Target, a Sel1 repeat family protein from Hahella: MSADMDASIDDLVLDKLILRKLALEAFDMLLEGAVDDARKVLTTVNRIKPGNPASTLGLALAERLQEPGRGCGHSVGDGQNGDPVLNCFQGLIWLQQGCEEEARALLAKASQSPDATAARLARDIIQHEIEGR

Starting antibody Fv: VH: QVQLVQSGAEVKKPGASVKVSCKASGYTFTKYISHWVRQAPGQGLEWMGYIIFNIGFTSYHQNFKDRVTMTRDTSISTAYMELSRLRSDDTAVYYCAREGDSEDDTDGFDIWGQGTTVTVSS VL: DIVMSQSPSSLSASVGDRVTITCKSSQSSILDRYMGNFLAWYQQKPGKSPKLLIYWASKLASGVPDRFSGSGSGTDFTLTISSLQPEDFATYYCQQDGRYSTFGQGTKLEIK

The predicted pose of the binder on its target:
């Protein structure tokens, strides 16, 4: 059916807009809990463009979401110098899952990051999704 | 010079299917997202879905996912939209559109086909 | 589903007027809020396909006169025509483009 074009997918060069669109689809899948589907899309993006930041971030999020056991509040890598942007998106996912206390704690830590972009993002999330509704 | 040329007008009965084509010329078709948007008479624009031409990935609006199929033929630079189980309220002009080229920091639907009128009547 | 509401639904104006059309989203996807702003504006004349005017809320598309400008963020956006020309009489649509895409209901701009 689609074998010939699908077989050549690894050799295709994709526009950065197309890669961004696929990443948006995958992040929405993560927020909805469709983690296996999101991993398939993110793996495809990463194969076509190795080292793509969105696919790297998304796959790291998918790994955290599939860890067995605790659900919300799972540690986000204090011992690995956790990526503060990754922590912001994990906080958003925990908010979607109803885990506001855990998300607030994670976002509060990210808001104090020396990474100005991550700190600003964390503060915006706290203000708009938790406090300023 | 850069154009999306659509197939001609169609008249259909309720319950039938329609397949509209959209042929690209004047540029490489493999690097875009092809969108389909319809407009009922006197109404606004309604987005139906897209296909990423080079890999065949599709995403459909919930209102159409059960009835729409988007495909493409890379050998003739053509995208297709098929809508099945037609109803009278599917009467509309159907447009294909290209999402812009991020290589030039352009986005949005920058090139549109001329539209294909589909009339569904008993 | 996001609803994009335009205001006004129609308006009459004279050549040379400054015209403002607004667009309001009923809500943003949480992801769209923090991943970028994909708001666009289109012009459509009767019997013709839509034409892109503005993308990313404020960026002018190629070939569009600089009397057109866009502004806004979050859920509130504005299209401005600084000095209306005869060829500007048309219907205008805003569009939120993310995972799904949603158009506003349109604003018909007529000559007074």
């Amino acid at each position: 059916m689609s074998a010939d074009m699908d077989a050549s997918i690894d050799d295709l060069v994709l526009d950065k807009l197309i890669l961004r669109k696929l990443a948006l689809e995958a992040f929405d899948m993560l927020l909805e809990g469709a983690v296996d589907d999101a991993r398939k899309v993110l793996t495809t993006v990463n194969r076509i463009k190795p080292g793509n930041p969105a696919s790297t971030l998304g796959l790291a999020l998918a790994e955290r979401l599939q860890e067995p056991g605790r659900g919300c509040g799972h540690s986000v890598g204090d011992g690995q110098n956790g990526d503060p942007v990754l922590n912001c998106f994990q906080g958003l996912i925990w908010l979607q899952q109803g885990c506001e206390e855990e998300a607030r704690a994670l976002l509060a830590k990210a808001s104090q990051s020396p990474d100005a972009t991550a700190a600003r993002l964390a503060r915006d999330i706290i203000q708009h999704e938790i406090e300023g509704r | 010079q850069v154009q999306l040329v659509q197939s001609g007008a169609e008249v259909k009965k309720p319950g039938a299917s329609v397949k509209v084509s959209c042929k690209a010329s004047g540029y490489t078709f493999t690097k875009y997202i092809s969108h389909w948007v319809r407009q009922a008479p006197g109404q606004g624009l309604e987005w139906m879905g897209y296909i990423i031409f080079n890999i065949g990935f599709t995403s459909y609006h919930q209102n159409f996912k059960d009835r729409v199929t988007m495909t493409r033929d890379t050998s003739i630079s053509t995208a297709y939209m098929e809508l099945s189980r037609l109803r009278s309220d599917d009467t509309a002009v159907y447009y294909c559109a290209r999402e812009g080229d991020s290589e030039d920091d352009t986005d949005g639907f920058d090139i549109w086909g001329q539209g294909t009128t589909v009339t569904v009547s008993s | 589903d996001i609803v994009m509401s335009q205001s006004p639904s129609s308006l009459s104006a004279s050549v040379g007027d400054r015209v403002t059309i607004t667009c309001k989203s009923s809500q943003s996807s949480i992801l769209d809020r923090y991943m970028g702003n994909f708001l666009a504006w289109y012009q459509q004349k009767p019997g013709k396909s839509p034409k892109l005017l503005i993308y990313w809320a404020s960026k002018l598309a190629s070939g569009v006169p600089d009397r057109f400008s866009g502004s806004g963020s979050g859920t509130d956006f504005t299209l401005t025509i600084s000095s209306l020309q005869p060829e500007d009489f048309a219907t205008y649509y805003c569009q939120q483009d993310g995972r799904y895409s949603t158009f506003g209901q349109g604003t018909k701009l007529e000559i007074k």

The site was largely helical. VH covered target L17, I18 and L22, while CDR-L1 of VL lay against a hydrophobic patch including target L24, F27, F89 and L121. Between them, target K21 and E25 made polar contacts with both chains. Residues are numbered sequentially along each chain, not by an antibody scheme. All structures and binding outcomes here were computed, and none was measured.

## Round 1: VH K31S and VL F38L

Pairing VH K31S in CDR-H1 with VL F38L in CDR-L1 left predicted binding about the same. Lysine and serine alike only grazed target V13, D15 and I18, and the smaller leucine gave up most of the phenylalanine's packing against target R20. The starting design remained the incumbent, the best design so far.

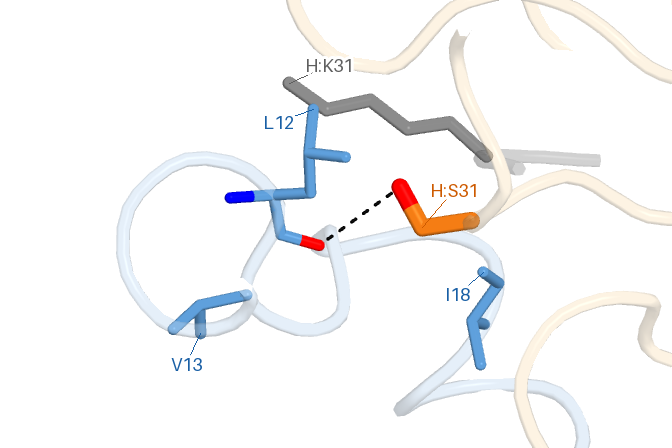
VH K31S near target L12, V13 and I18, with the old side chain gray, the new one orange and target residues blue. Each close-up shows one of several predicted models, with close polar atoms joined by dashes; a bond that most other predictions lack is treated as absent in the text.

## Round 2: VL L31F

VL L31F, in CDR-L1, made no appreciable difference to the modelled interaction and was dropped. Leucine had rested against target L24, F27 and D28, whereas phenylalanine met target F27 and L31. The larger ring apparently traded one set of contacts for a comparable one.

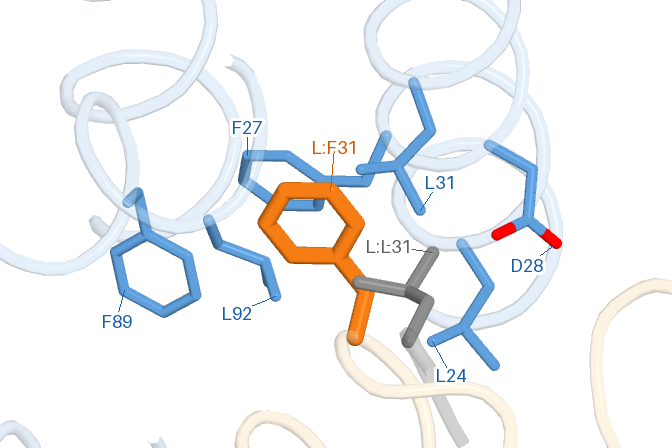
VL L31F among target L24, F27, D28, L31, F89 and L92.

## Round 3: VH K31S and VL R33D

With VH K31S and the CDR-L1 substitution VL R33D, predicted binding was stronger, and both were kept. VH S31 still only brushed the target. VL R33 had formed a salt bridge with target E129, but aspartate found no lasting partner. Nearby, VL I30 gained target I125, and VL Y34 exchanged target L92 and I125 for V85 and T117. This repacking may have outweighed the lost salt bridge, although neither substitution was tested alone.

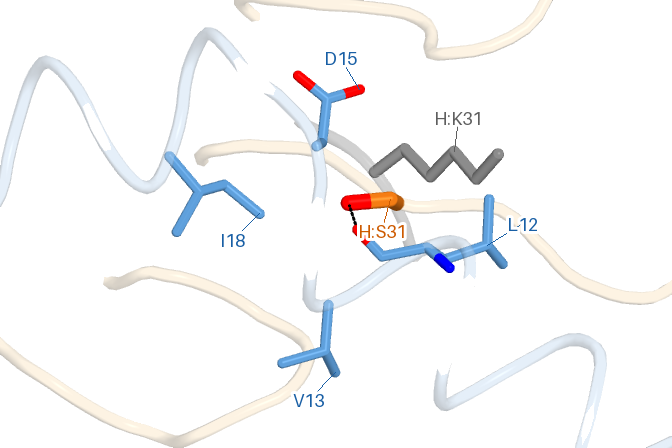
VH K31S beside target L12, V13, D15 and I18.

## Round 4: VH Y50R

VH Y50R, in CDR-H2, was predicted to weaken binding, so the incumbent stood. Its tyrosine touched target K21 and E25 only lightly, and the variant could not be placed reliably. Repulsion between arginine and target K21 was one possible cause.

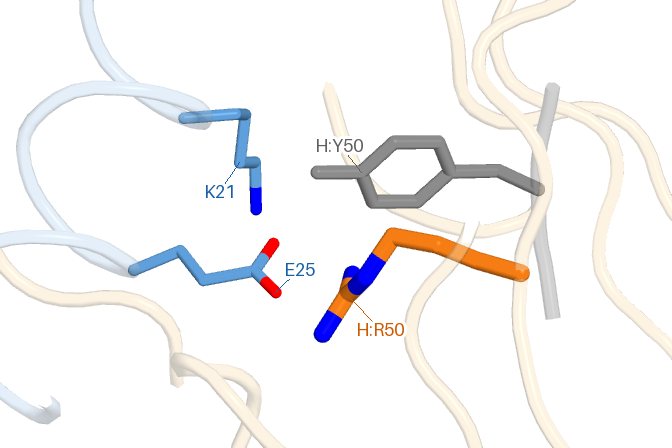
VH Y50R with target K21 and E25.

## Round 5: VH D107F and VL Y34G

The modelled interaction got weaker with VH D107F in CDR-H3 and VL Y34G in CDR-L1, and neither was retained. Phenylalanine packed against target K16 and L17, where aspartate had merely skimmed L17. Glycine, however, lost the tyrosine's contacts with target L57, V85, F89, T117 and L121. Uncovering that mostly hydrophobic surface probably cost more than the new ring supplied.

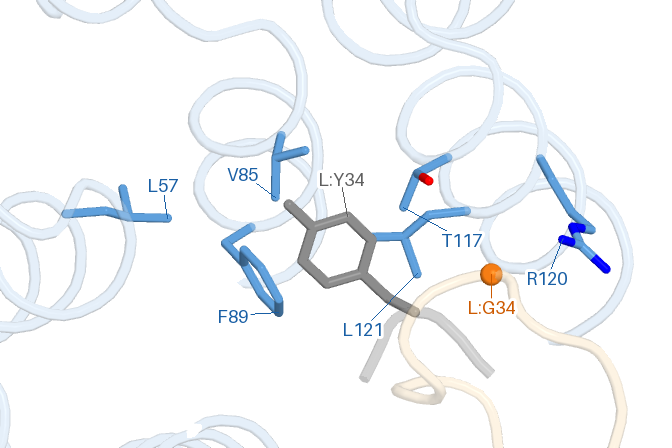
VL Y34G facing target L57, V85, F89, T117, R120 and L121.

## Round 6: VH S102K and VL R99H

Predicted binding was far weaker after VH S102K in CDR-H3 and VL R99H in CDR-L3, and the pair was discarded. VH S102 had made a backbone hydrogen bond to target D15, and VL R99 had formed salt bridges with target E25 and E32. The variant had no dependable placement. Histidine, shorter and mostly neutral, would replace those bridges poorly, but the lysine may also have contributed.

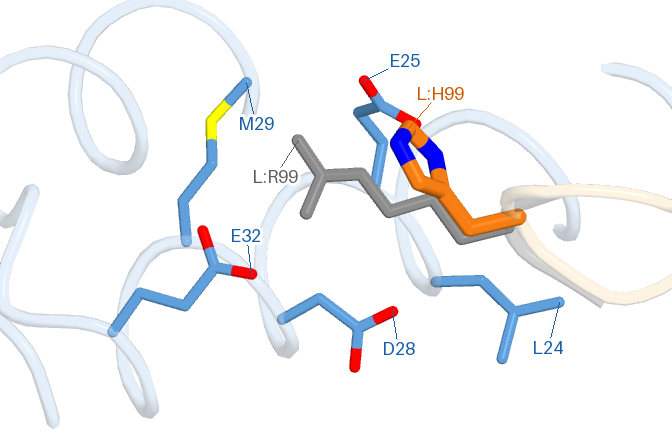
VL R99H, laid onto the incumbent's pose, near target L24, E25, D28, M29 and E32.

## Round 7: VL M35W

VL M35W, in CDR-L1, was predicted to strengthen binding and joined the incumbent. Methionine had packed against target L24, while tryptophan also reached target A23, F27 and A54. Its broad ring seemed to fill this nonpolar patch more completely. Elsewhere, VH E99 gained a salt bridge with target R20.

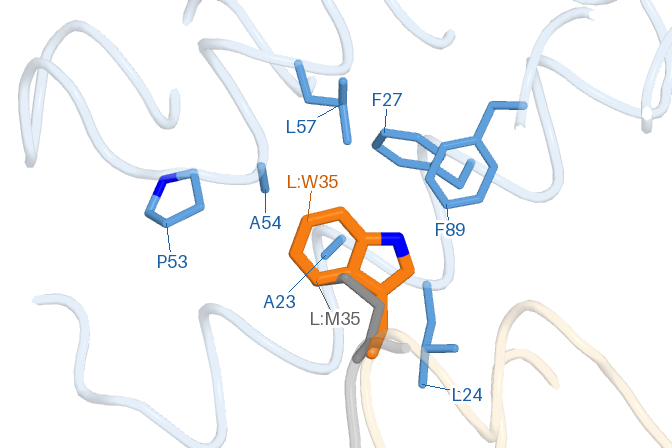
VL M35W with target A23, L24, F27, A54 and their neighbours.

## Round 8: VH I52G and VH S59G

Two CDR-H2 substitutions, VH I52G and VH S59G, made the modelled interaction much weaker and were rejected. Isoleucine had covered target I18 and L22, and serine had hydrogen-bonded to target E25. No trustworthy pose emerged. Glycines could supply neither side-chain interaction and may also have loosened the loop.

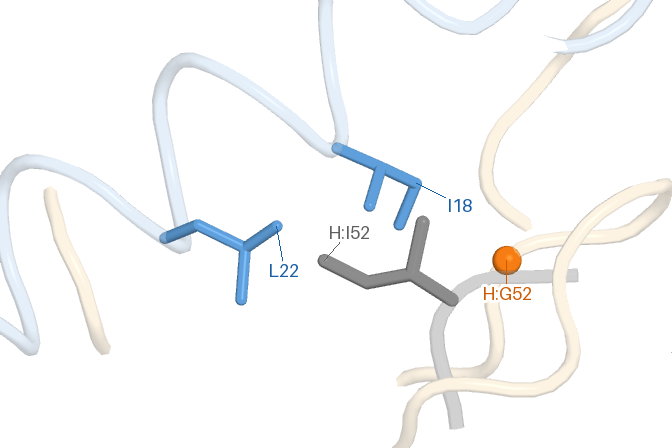
VH I52G next to target I18 and L22.

## Round 9: VL W35T

VL W35T weakened predicted binding, so tryptophan stayed. Threonine left target A23, L24, F27 and A54 for packing and a backbone hydrogen bond with target R20. The pose shifted, and VH I52 lost target L22. The small polar side chain was probably unable to replace the ring's hydrophobic coverage.

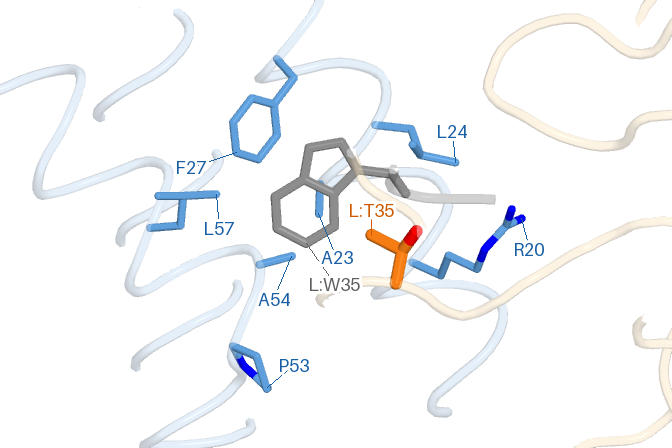
VL W35T near target R20, A23, L24, F27 and A54.

## Round 10: VH S102I and VH D105T

The modelled interaction got stronger with VH S102I and VH D105T in CDR-H3, and this variant became the incumbent. Serine had scarcely reached target D15, and aspartate had formed a salt bridge with target K16. Neither replacement held a steady contact, though VL I30 gained packing against target E129. These contacts did not readily explain the improvement.

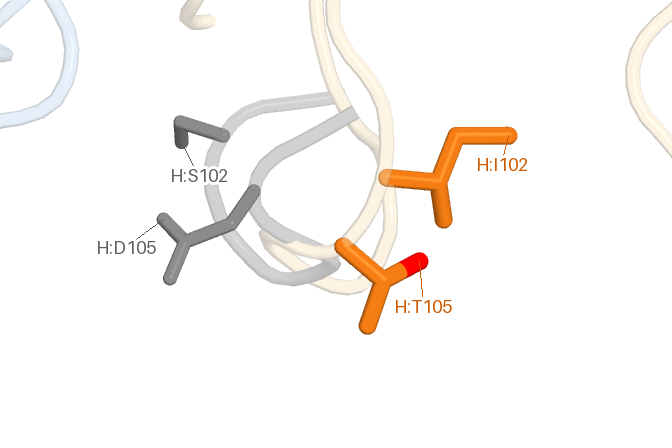
VH S102I and VH D105T, with the old binder laid onto the new pose and no target residue close enough to draw.

## Round 11: VL L31V

Predicted binding was essentially unchanged by VL L31V, which was not adopted. Valine kept target F27 and L31, lost target D28 and F89, and picked up target L24. Together with round 2, this suggested a position tolerant of differently sized hydrophobic side chains.

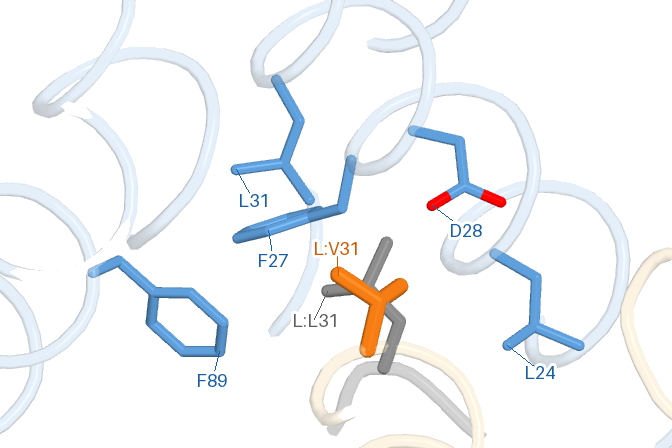
VL L31V among target L24, F27, D28, L31 and F89.

## Round 12: VH Y50N and VL R99S

Together, VH Y50N and VL R99S were predicted to weaken binding greatly, leaving the incumbent in place. Tyrosine had leaned on target K21, while arginine had packed against target L24 and formed salt bridges with target E25 and D28. The variant's placement was too uncertain to read, but both shorter side chains plausibly fell short of those partners.

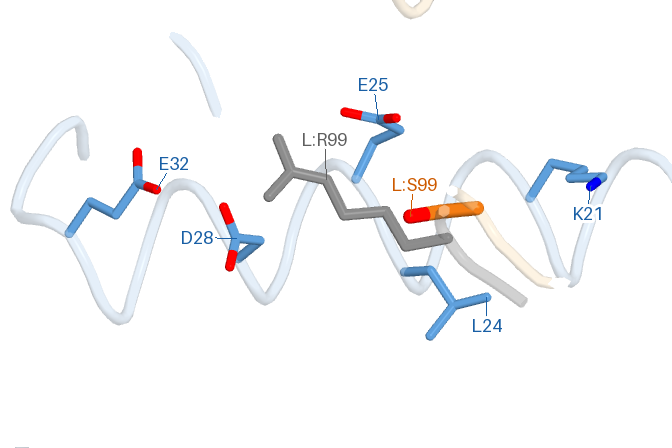
VL R99S, laid onto the incumbent's pose, near target K21, L24, E25, D28 and E32.

## Round 13: VH T30E and VL R99N

VH T30E in CDR-H1 with VL R99N gave far weaker predicted binding and was set aside. VH position 30 had no persistent target contact before or after. Asparagine at VL 99 retained target L24 but lost the salt bridges to target E25 and D28. Losing the positive charge was the likelier cause, though the glutamate's effect was not separated.

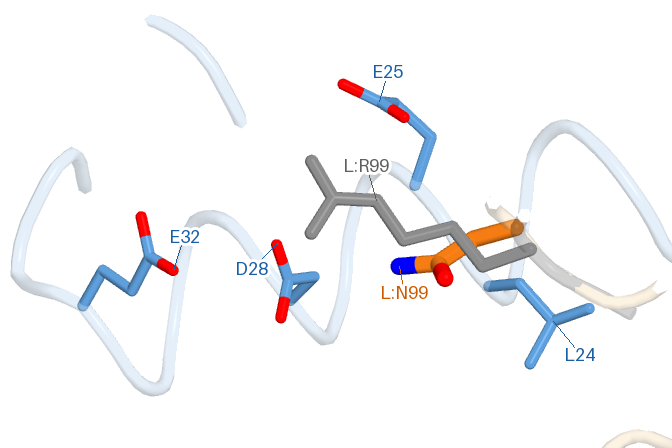
VL R99N opposite target L24, E25, D28 and E32.

## Round 14: VL W35F

With VL W35F, the modelled interaction got weaker, and the incumbent held. Phenylalanine met target A23, L24, F27 and A54 just as tryptophan had, so the contact partners alone did not explain the loss. The larger indole may have fitted them more snugly.

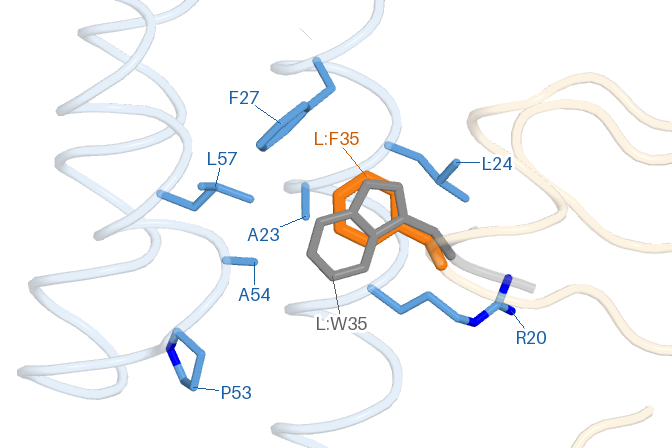
VL W35F near target R20, A23, L24, F27 and A54.

## The resulting design

The best design came from round 10 and carried VH K31S, S102I and D105T with VL R33D and M35W. Its predicted binding was far stronger than the starting design's, and its interface was modelled with moderate confidence.

Final sequence: VH: QVQLVQSGAEVKKPGASVKVSCKASGYTFTSYISHWVRQAPGQGLEWMGYIIFNIGFTSYHQNFKDRVTMTRDTSISTAYMELSRLRSDDTAVYYCAREGDIEDTTDGFDIWGQGTTVTVSS VL: DIVMSQSPSSLSASVGDRVTITCKSSQSSILDDYWGNFLAWYQQKPGKSPKLLIYWASKLASGVPDRFSGSGSGTDFTLTISSLQPEDFATYYCQQDGRYSTFGQGTKLEIK

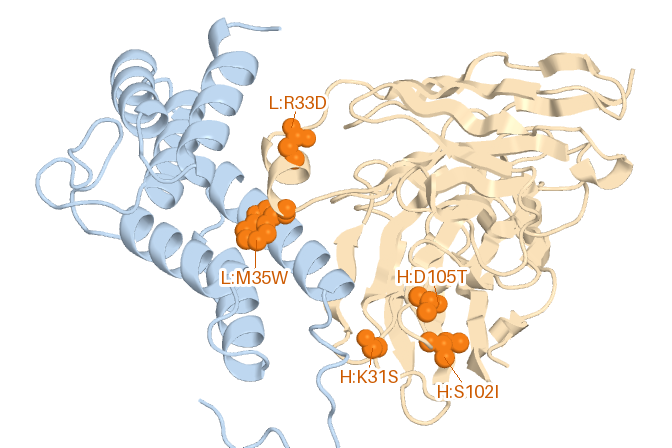
The final complex, target pale blue and binder pale orange, with side chains that differ from the start as orange spheres.

The predictions favored broad hydrophobic coverage by CDR-L1. Tryptophan at VL 35, against target A23, L24, F27 and A54, outperformed methionine, threonine and phenylalanine. VL Y34 covered target F89 and L121, VL I30 reached target L92 and I125, and VL 31 accepted leucine, valine or phenylalanine. On VH, nonpolar I33, I52 and F57 covered the surface around target I18 and L22.

They also favored complementary charge in the centre: arginine at VL 99 for target E25 and D28, acidic VL D97 and VH E99 around target R20 and K21, and a VH S59 hydrogen bond to target E25. Outlying salt bridges to target K16 and E129 appeared dispensable. The predictions argued against arginine at VH 50 and, on evidence from paired substitutions only, against replacing VL R99 or reducing VL Y34, VH I52 and VH S59 to glycine.